Interviewer: What surface does this antibody Fv cover on its target, a DUF3617 family protein from Pseudovibrio?

Designer: A patch of strands and adjoining loops, where positively charged side chains lie beside exposed hydrophobic ones. The structures and binding effects we discuss are all computed rather than measured, and may be mistaken.

Interviewer: The target sequence is: MKLRQTTFMCMFFSTFAFLVSAAQAQTACEVRKSEMAELGDWENPKARLKELSQIEVEGQCLDGQLVVRARAFTSCSPRDCKWGWAPGQLSFSGVLTFRFGGFFKAQHIELRPMGERIQAYVRTENHDPTIPNKTRSYILVRQ

The starting binder is: VH: QITLKESGPTLVKPTQTLTLTCTVSGFSLELYEVHWIRQPPGKALEWLGVIYSFGITIYNAAFMSRLTITKDNSKNQVVLTMNNMDPVDTATYYCARNLYSDSGFAYWGQGTLVTVSS VL: DIQMTQSPSSLSASVGDRVTITCKASQDISDDYAWYQQKPGKAPKLLIYDASKRFTGVPDRFSGSGYGTDFTFTISSLQPEDIATYFCQQYNSLIWTFGQGTKLEIK

How do we tell their residues apart?

Designer: Binder residues carry HC or LC, for heavy or light chain, and unprefixed residues are the target's. Numbering is sequential along each chain, not by an antibody scheme. Each mutant is built on and compared with the baseline, the best design so far.

Interviewer: Would HC phenylalanine 54 to glutamate with HC tyrosine 100 to glutamine hurt the binder's predicted grip?

Designer: Yes, it is expected to weaken binding. HC Phe54, in CDR-H2, rests against Gln89 and Arg99, and HC Tyr100, in CDR-H3, against Trp83 and Gly84. The mutant cannot be placed reliably, but flexible polar side chains probably replace those broad rings poorly.

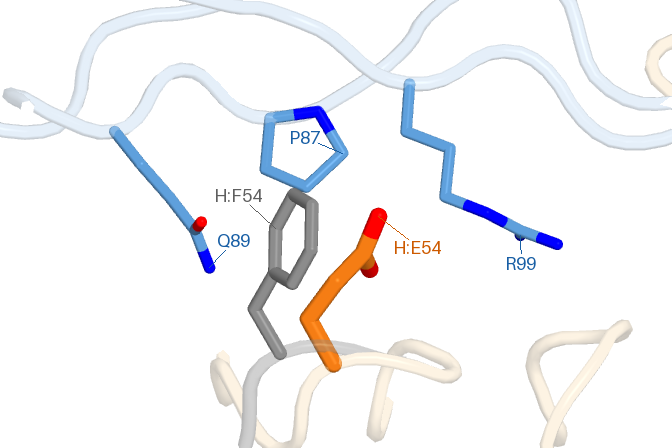
HC phenylalanine 54 to glutamate near Pro87, Gln89 and Arg99, with the old side chain gray, the new one orange and target residues blue. The close-ups each come from a single predicted structure, whose polar contacts are dashed; a bond that most other predictions lack is treated as absent in the text.

Interviewer: Evaluate HC tyrosine 100 to leucine with LC aspartate 50 to tryptophan.

Designer: Predicted affinity decreases. LC Asp50, in CDR-L2, forms a salt bridge with Lys82 that tryptophan cannot make, while leucine removes the ring beside Trp83. Either could matter, and the new contacts are uncertain.

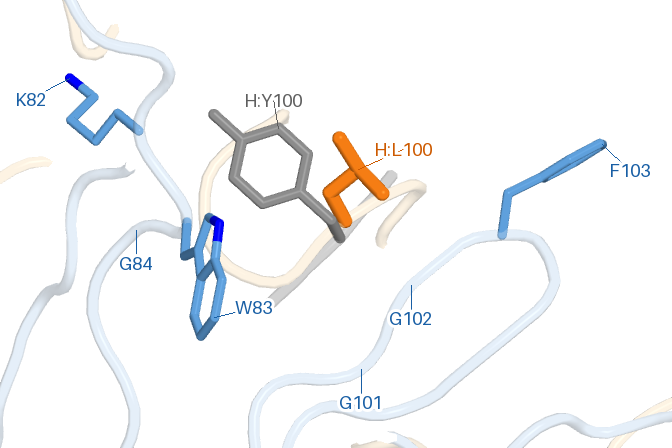
HC tyrosine 100 to leucine, with Trp83, Gly84 and Phe103.

Interviewer: Describe the change in predicted affinity from LC asparagine 92 to aspartate.

Designer: Predicted affinity falls. This CDR-L3 residue hydrogen-bonds to Arg69 through its backbone, which aspartate could also do, so that contact doesn't explain the result. No dependable structure emerges, but a nearby arginine evidently doesn't guarantee that an acid helps.

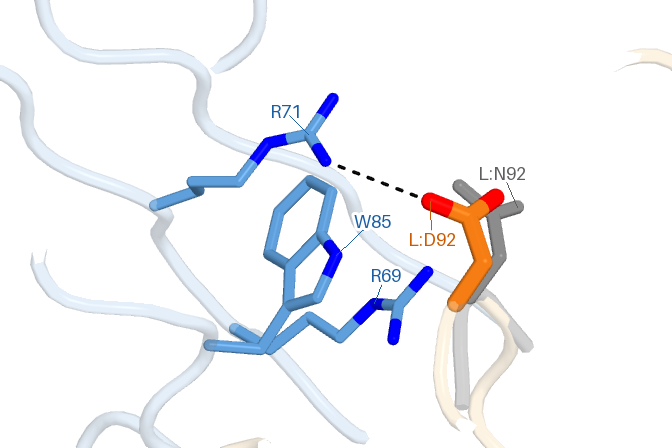
LC asparagine 92 to aspartate, with Arg69, Arg71 and Trp85.

Interviewer: Does HC aspartate 102 to asparagine with LC serine 93 to arginine make a weaker binder in the predictions?

Designer: Yes, weaker, as modelled. HC Asp102 in CDR-H3 lies against Trp85, and LC Ser93 in CDR-L3 grazes Arg69. Both swaps make the binder more positive near a basic patch, so repulsion is plausible, though the mutant's placement is unresolved.

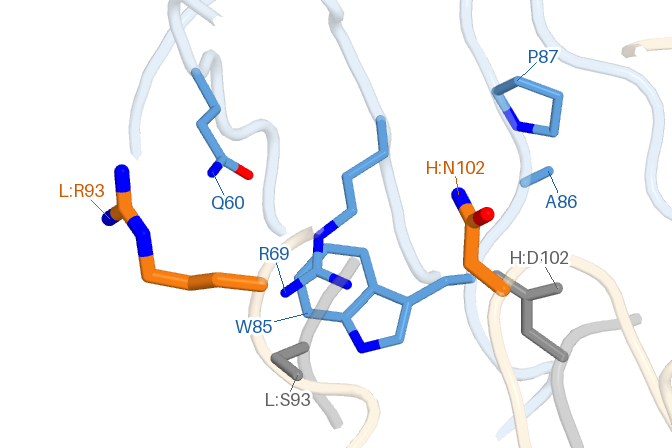
HC aspartate 102 to asparagine and LC serine 93 to arginine, with Arg69 and Trp85.

Interviewer: Would HC leucine 31 to glutamine with LC asparagine 92 to phenylalanine bind any differently from the baseline?

Designer: Yes, more weakly, by prediction. HC Leu31, in CDR-H1, leans on Arg99. Glutamine may suit the arginine's hydrocarbon stem less well, or phenylalanine may crowd the backbone bond to Arg69. There is no trustworthy geometry to check either idea.

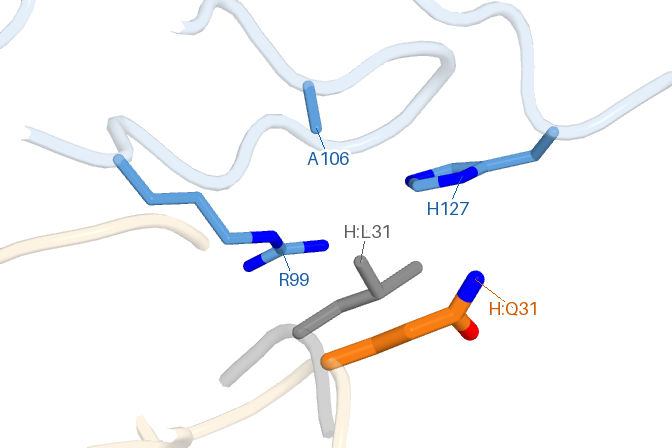
HC leucine 31 to glutamine, with Arg99, Ala106 and His127.

Interviewer: Say what LC aspartate 32 to isoleucine does to the interaction.

Designer: It greatly loosens the predicted interaction. LC Asp32, in CDR-L1, makes salt bridges to both Arg71 and Lys82. The mutant's arrangement is unclear, but isoleucine can pair with neither charge, which probably leaves Arg71 without a partner in this design.

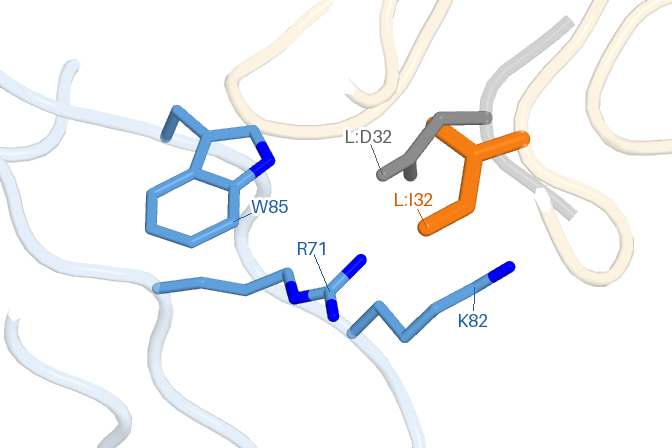
LC aspartate 32 to isoleucine, with Arg71, Lys82 and Trp85.

Interviewer: Would HC aspartate 102 to tryptophan hurt the modelled grip?

Designer: No, it is predicted to improve it. Aspartate rests only on Trp85, whereas tryptophan spreads across Arg69, Trp85, Ala86 and Pro87. The double ring's wider coverage apparently outweighs a lost hydrogen bond from HC Ser101 to the Gly101 backbone. This mutant becomes the baseline.

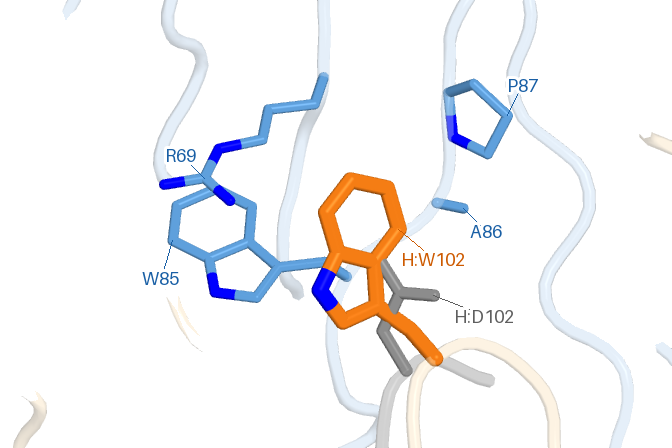
HC aspartate 102 to tryptophan, with Arg69, Trp85, Ala86 and Pro87.

Interviewer: Evaluate HC serine 53 to threonine with HC isoleucine 58 to asparagine.

Designer: Computed affinity decreases. Both sit in CDR-H2, and HC position 53 only brushes Arg99 either way. HC Ile58 lightly meets Leu62 and Val67, while asparagine reaches just Leu62. A polar amide may suit that greasy spot poorly, though such faint contacts explain little.

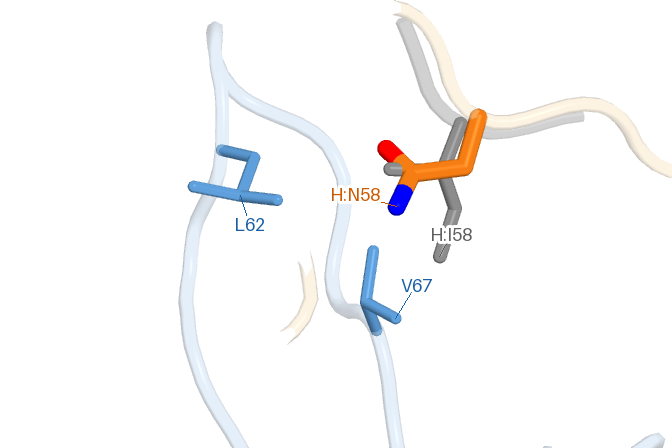
HC isoleucine 58 to asparagine, with Leu62 and Val67.

Interviewer: How does predicted affinity change with HC tyrosine 52 to methionine and HC isoleucine 56 to serine?

Designer: Predicted affinity falls sharply. In CDR-H2, HC Tyr52 sits against Pro87 and HC Ile56 skims Gly88. Aromatic rings stack well on proline, so I suspect the lost ring, but the swaps come together and yield no reliable complex.

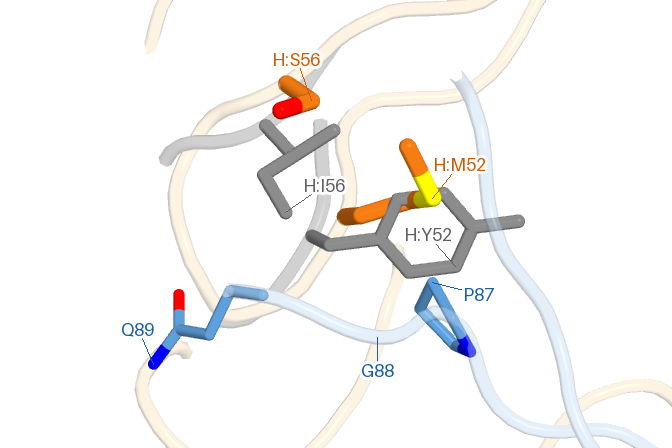
HC tyrosine 52 to methionine and HC isoleucine 56 to serine, with Pro87, Gly88 and Gln89.

Interviewer: Is HC tyrosine 52 to valine with LC aspartate 31 to tryptophan expected to make a weaker binder?

Designer: Yes, far weaker, by prediction. The ring against Pro87 goes, as does the salt bridge from LC Asp31, in CDR-L1, to Lys82. Short valine and uncharged tryptophan seem poor substitutes, although where they settle is uncertain.

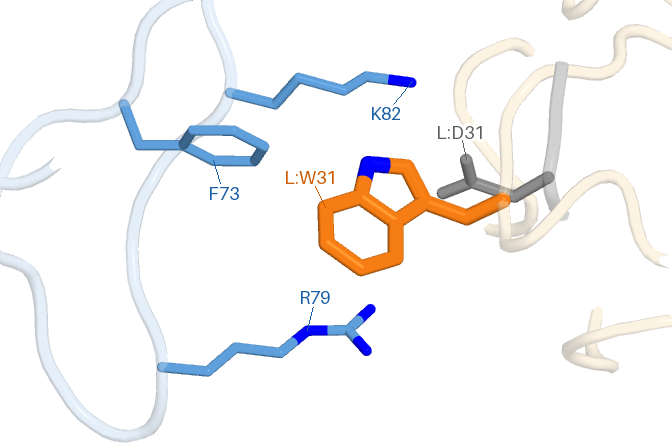
LC aspartate 31 to tryptophan, with Phe73, Arg79 and Lys82.

Interviewer: Would HC isoleucine 58 to methionine with HC tryptophan 102 to tyrosine bind any differently?

Designer: Yes, much more weakly, as computed. Tyrosine may be too small to span the surface from Arg69 to Pro87 as tryptophan does, or the longer methionine may fit badly beside Leu62 and Val67. The mutant's structure is too doubtful to say.

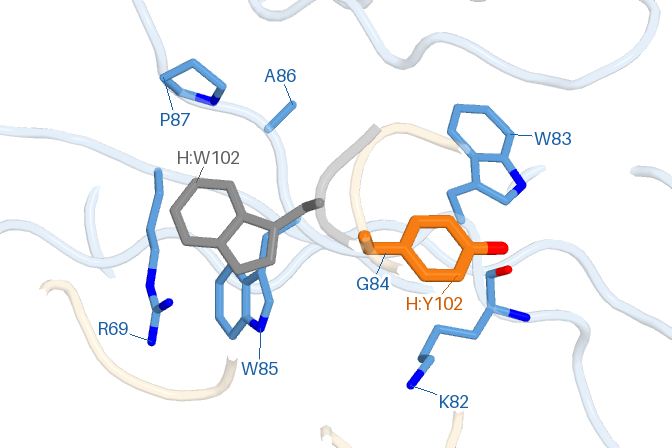
HC tryptophan 102 to tyrosine, laid onto the baseline's pose, with Arg69, Trp85, Ala86 and Pro87.

Interviewer: Say what HC isoleucine 58 to valine with LC serine 30 to aspartate does.

Designer: It tightens the predicted interaction. HC Val58 settles against Val67, which isoleucine only grazes. In CDR-L1, LC Asp30 turns serine's glancing contact with Arg71 into a salt bridge. Closer fit and charge pairing may both contribute, and both swaps enter the baseline.

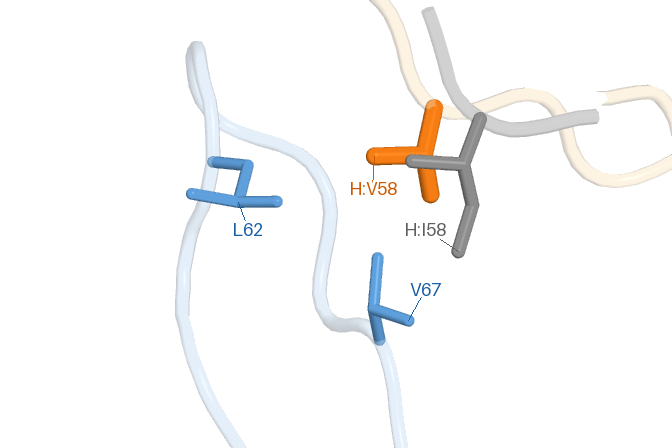
HC isoleucine 58 to valine, with Leu62 and Val67.

Interviewer: Would HC phenylalanine 54 to valine with LC aspartate 31 to tyrosine hurt the predicted grip?

Designer: Yes, modelled binding weakens greatly. In this baseline HC Phe54 covers Pro87, Gly88 and Gln89, and valine keeps only Gln89. LC Tyr31 lies against Lys82 but cannot keep the salt bridge. Elsewhere, HC contacts with Gln65 and Val67 vanish, and new ones with Phe100, Gly101 and His127 apparently don't compensate.

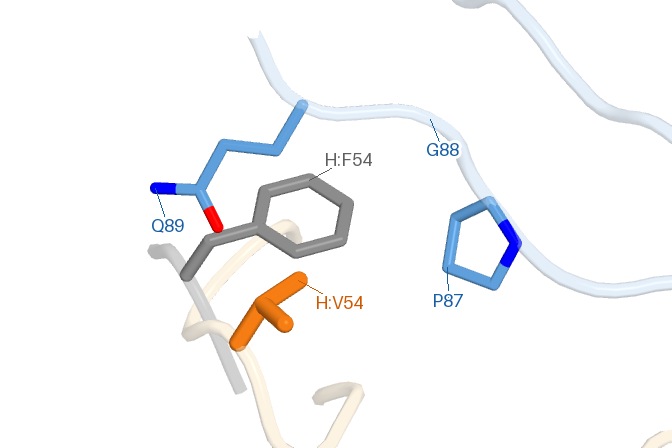
HC phenylalanine 54 to valine, with Pro87, Gly88 and Gln89.

Interviewer: Evaluate HC phenylalanine 54 to aspartate with LC asparagine 92 to isoleucine.

Designer: Predicted affinity decreases steeply. A small acid replaces the ring over the uncharged stretch from Pro87 to Gln89, and a branched hydrophobe arrives beside Arg69. Either could disturb the fit, but no clear binding arrangement emerges.

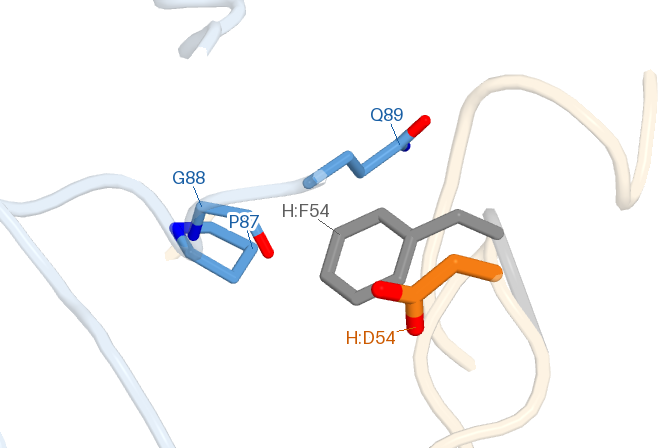
HC phenylalanine 54 to aspartate, with Pro87, Gly88 and Gln89.

Interviewer: Describe the change from HC tyrosine 52 to phenylalanine with LC asparagine 92 to isoleucine.

Designer: Predicted affinity falls a long way. Yet HC Phe52 still meets Pro87, and LC Ile92 keeps the backbone bond to Arg69, so the local contacts don't explain it. LC Asp32 regains a bridge to Arg71, while packing against Gln60, Val67 and Ala86 is lost, perhaps reflecting a shift across the interface.

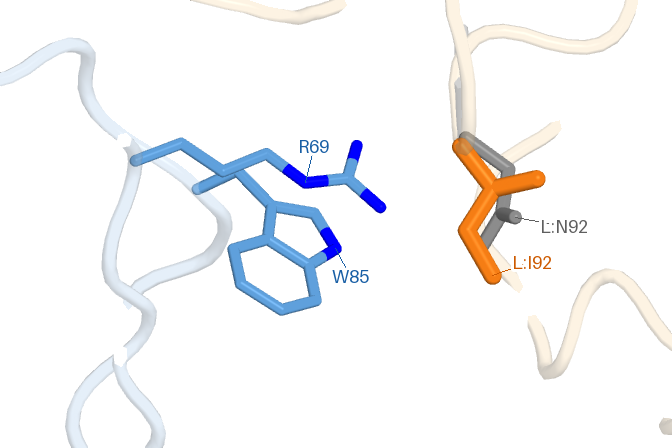
LC asparagine 92 to isoleucine, with Arg69 and Trp85.

Interviewer: Does LC aspartate 32 to isoleucine with LC leucine 94 to phenylalanine make a weaker binder in the predictions?

Designer: No, a far stronger one, as modelled, and it becomes the baseline. In CDR-L3, LC Phe94 keeps leucine's contacts with Gln60, Leu62 and Val67 and extends to Val68 and Arg69. LC Ile32 gives up the Lys82 bridge and merely brushes Arg71 and Trp85. HC Tyr100 gains packing against Gly101 and Phe103, while HC Val58 loses it against Val67.

Interviewer: How does that square with the same isoleucine swap on its own?

Designer: The surroundings differ. LC Asp30 now pairs with Arg71 and LC Asp31 still holds Lys82, so LC Asp32 may be dispensable. Alternatively, the new ring may outweigh a continuing cost. The pair doesn't separate those explanations.

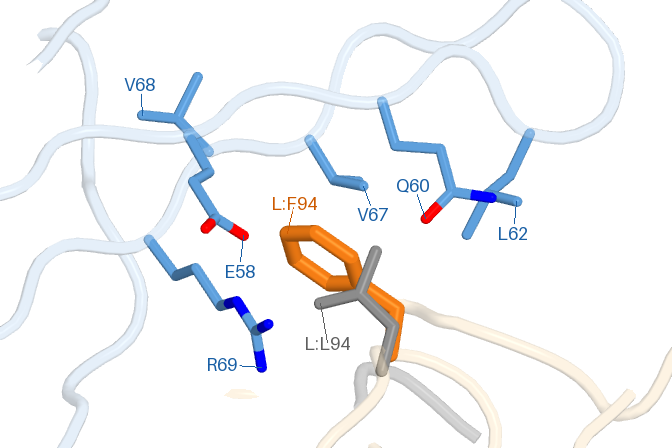
LC leucine 94 to phenylalanine, with Gln60, Leu62, Val67, Val68 and Arg69.

Interviewer: Which design ranks best overall?

Designer: That one, predicted to bind far better than the start. It carries HC Val58, HC Trp102, LC Asp30, LC Ile32 and LC Phe94, and reads: VH: QITLKESGPTLVKPTQTLTLTCTVSGFSLELYEVHWIRQPPGKALEWLGVIYSFGITVYNAAFMSRLTITKDNSKNQVVLTMNNMDPVDTATYYCARNLYSWSGFAYWGQGTLVTVSS VL: DIQMTQSPSSLSASVGDRVTITCKASQDIDDIYAWYQQKPGKAPKLLIYDASKRFTGVPDRFSGSGYGTDFTFTISSLQPEDIATYFCQQYNSFIWTFGQGTKLEIK

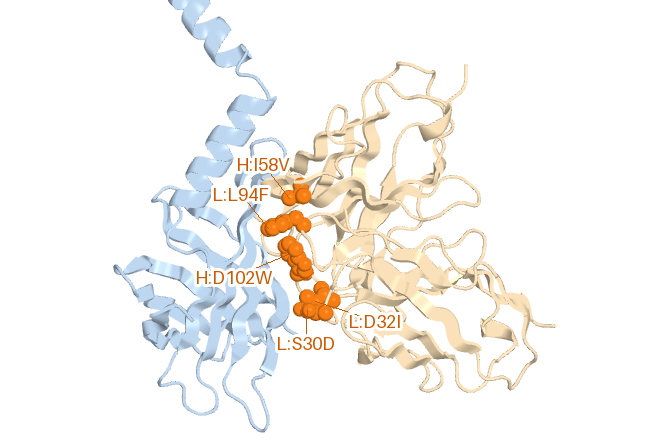
The whole final complex, with the target pale blue, the binder pale orange and side chains that differ from the start as orange spheres.

Interviewer: So what does this target want from a binder?

Designer: The predictions favor broad aromatic side chains: HC Trp102 across Arg69 and Trp85 to Pro87, HC Tyr52 and HC Phe54 around Pro87, HC Tyr100 against Gly101 to Phe103, and LC Phe94 over Leu62 and Val67. They also favor an acidic partner each for Arg71 and Lys82, here LC Asp30 and LC Asp31. Of the retained swaps, only HC Trp102 shows its benefit alone.

They favor keeping LC Asn92, even though its bond to Arg69 uses the backbone. On evidence mostly from paired swaps, they argue against shrinking the rings or trading them for polar side chains, adding positive charge near Arg69, and removing an acid when no other takes over its partner.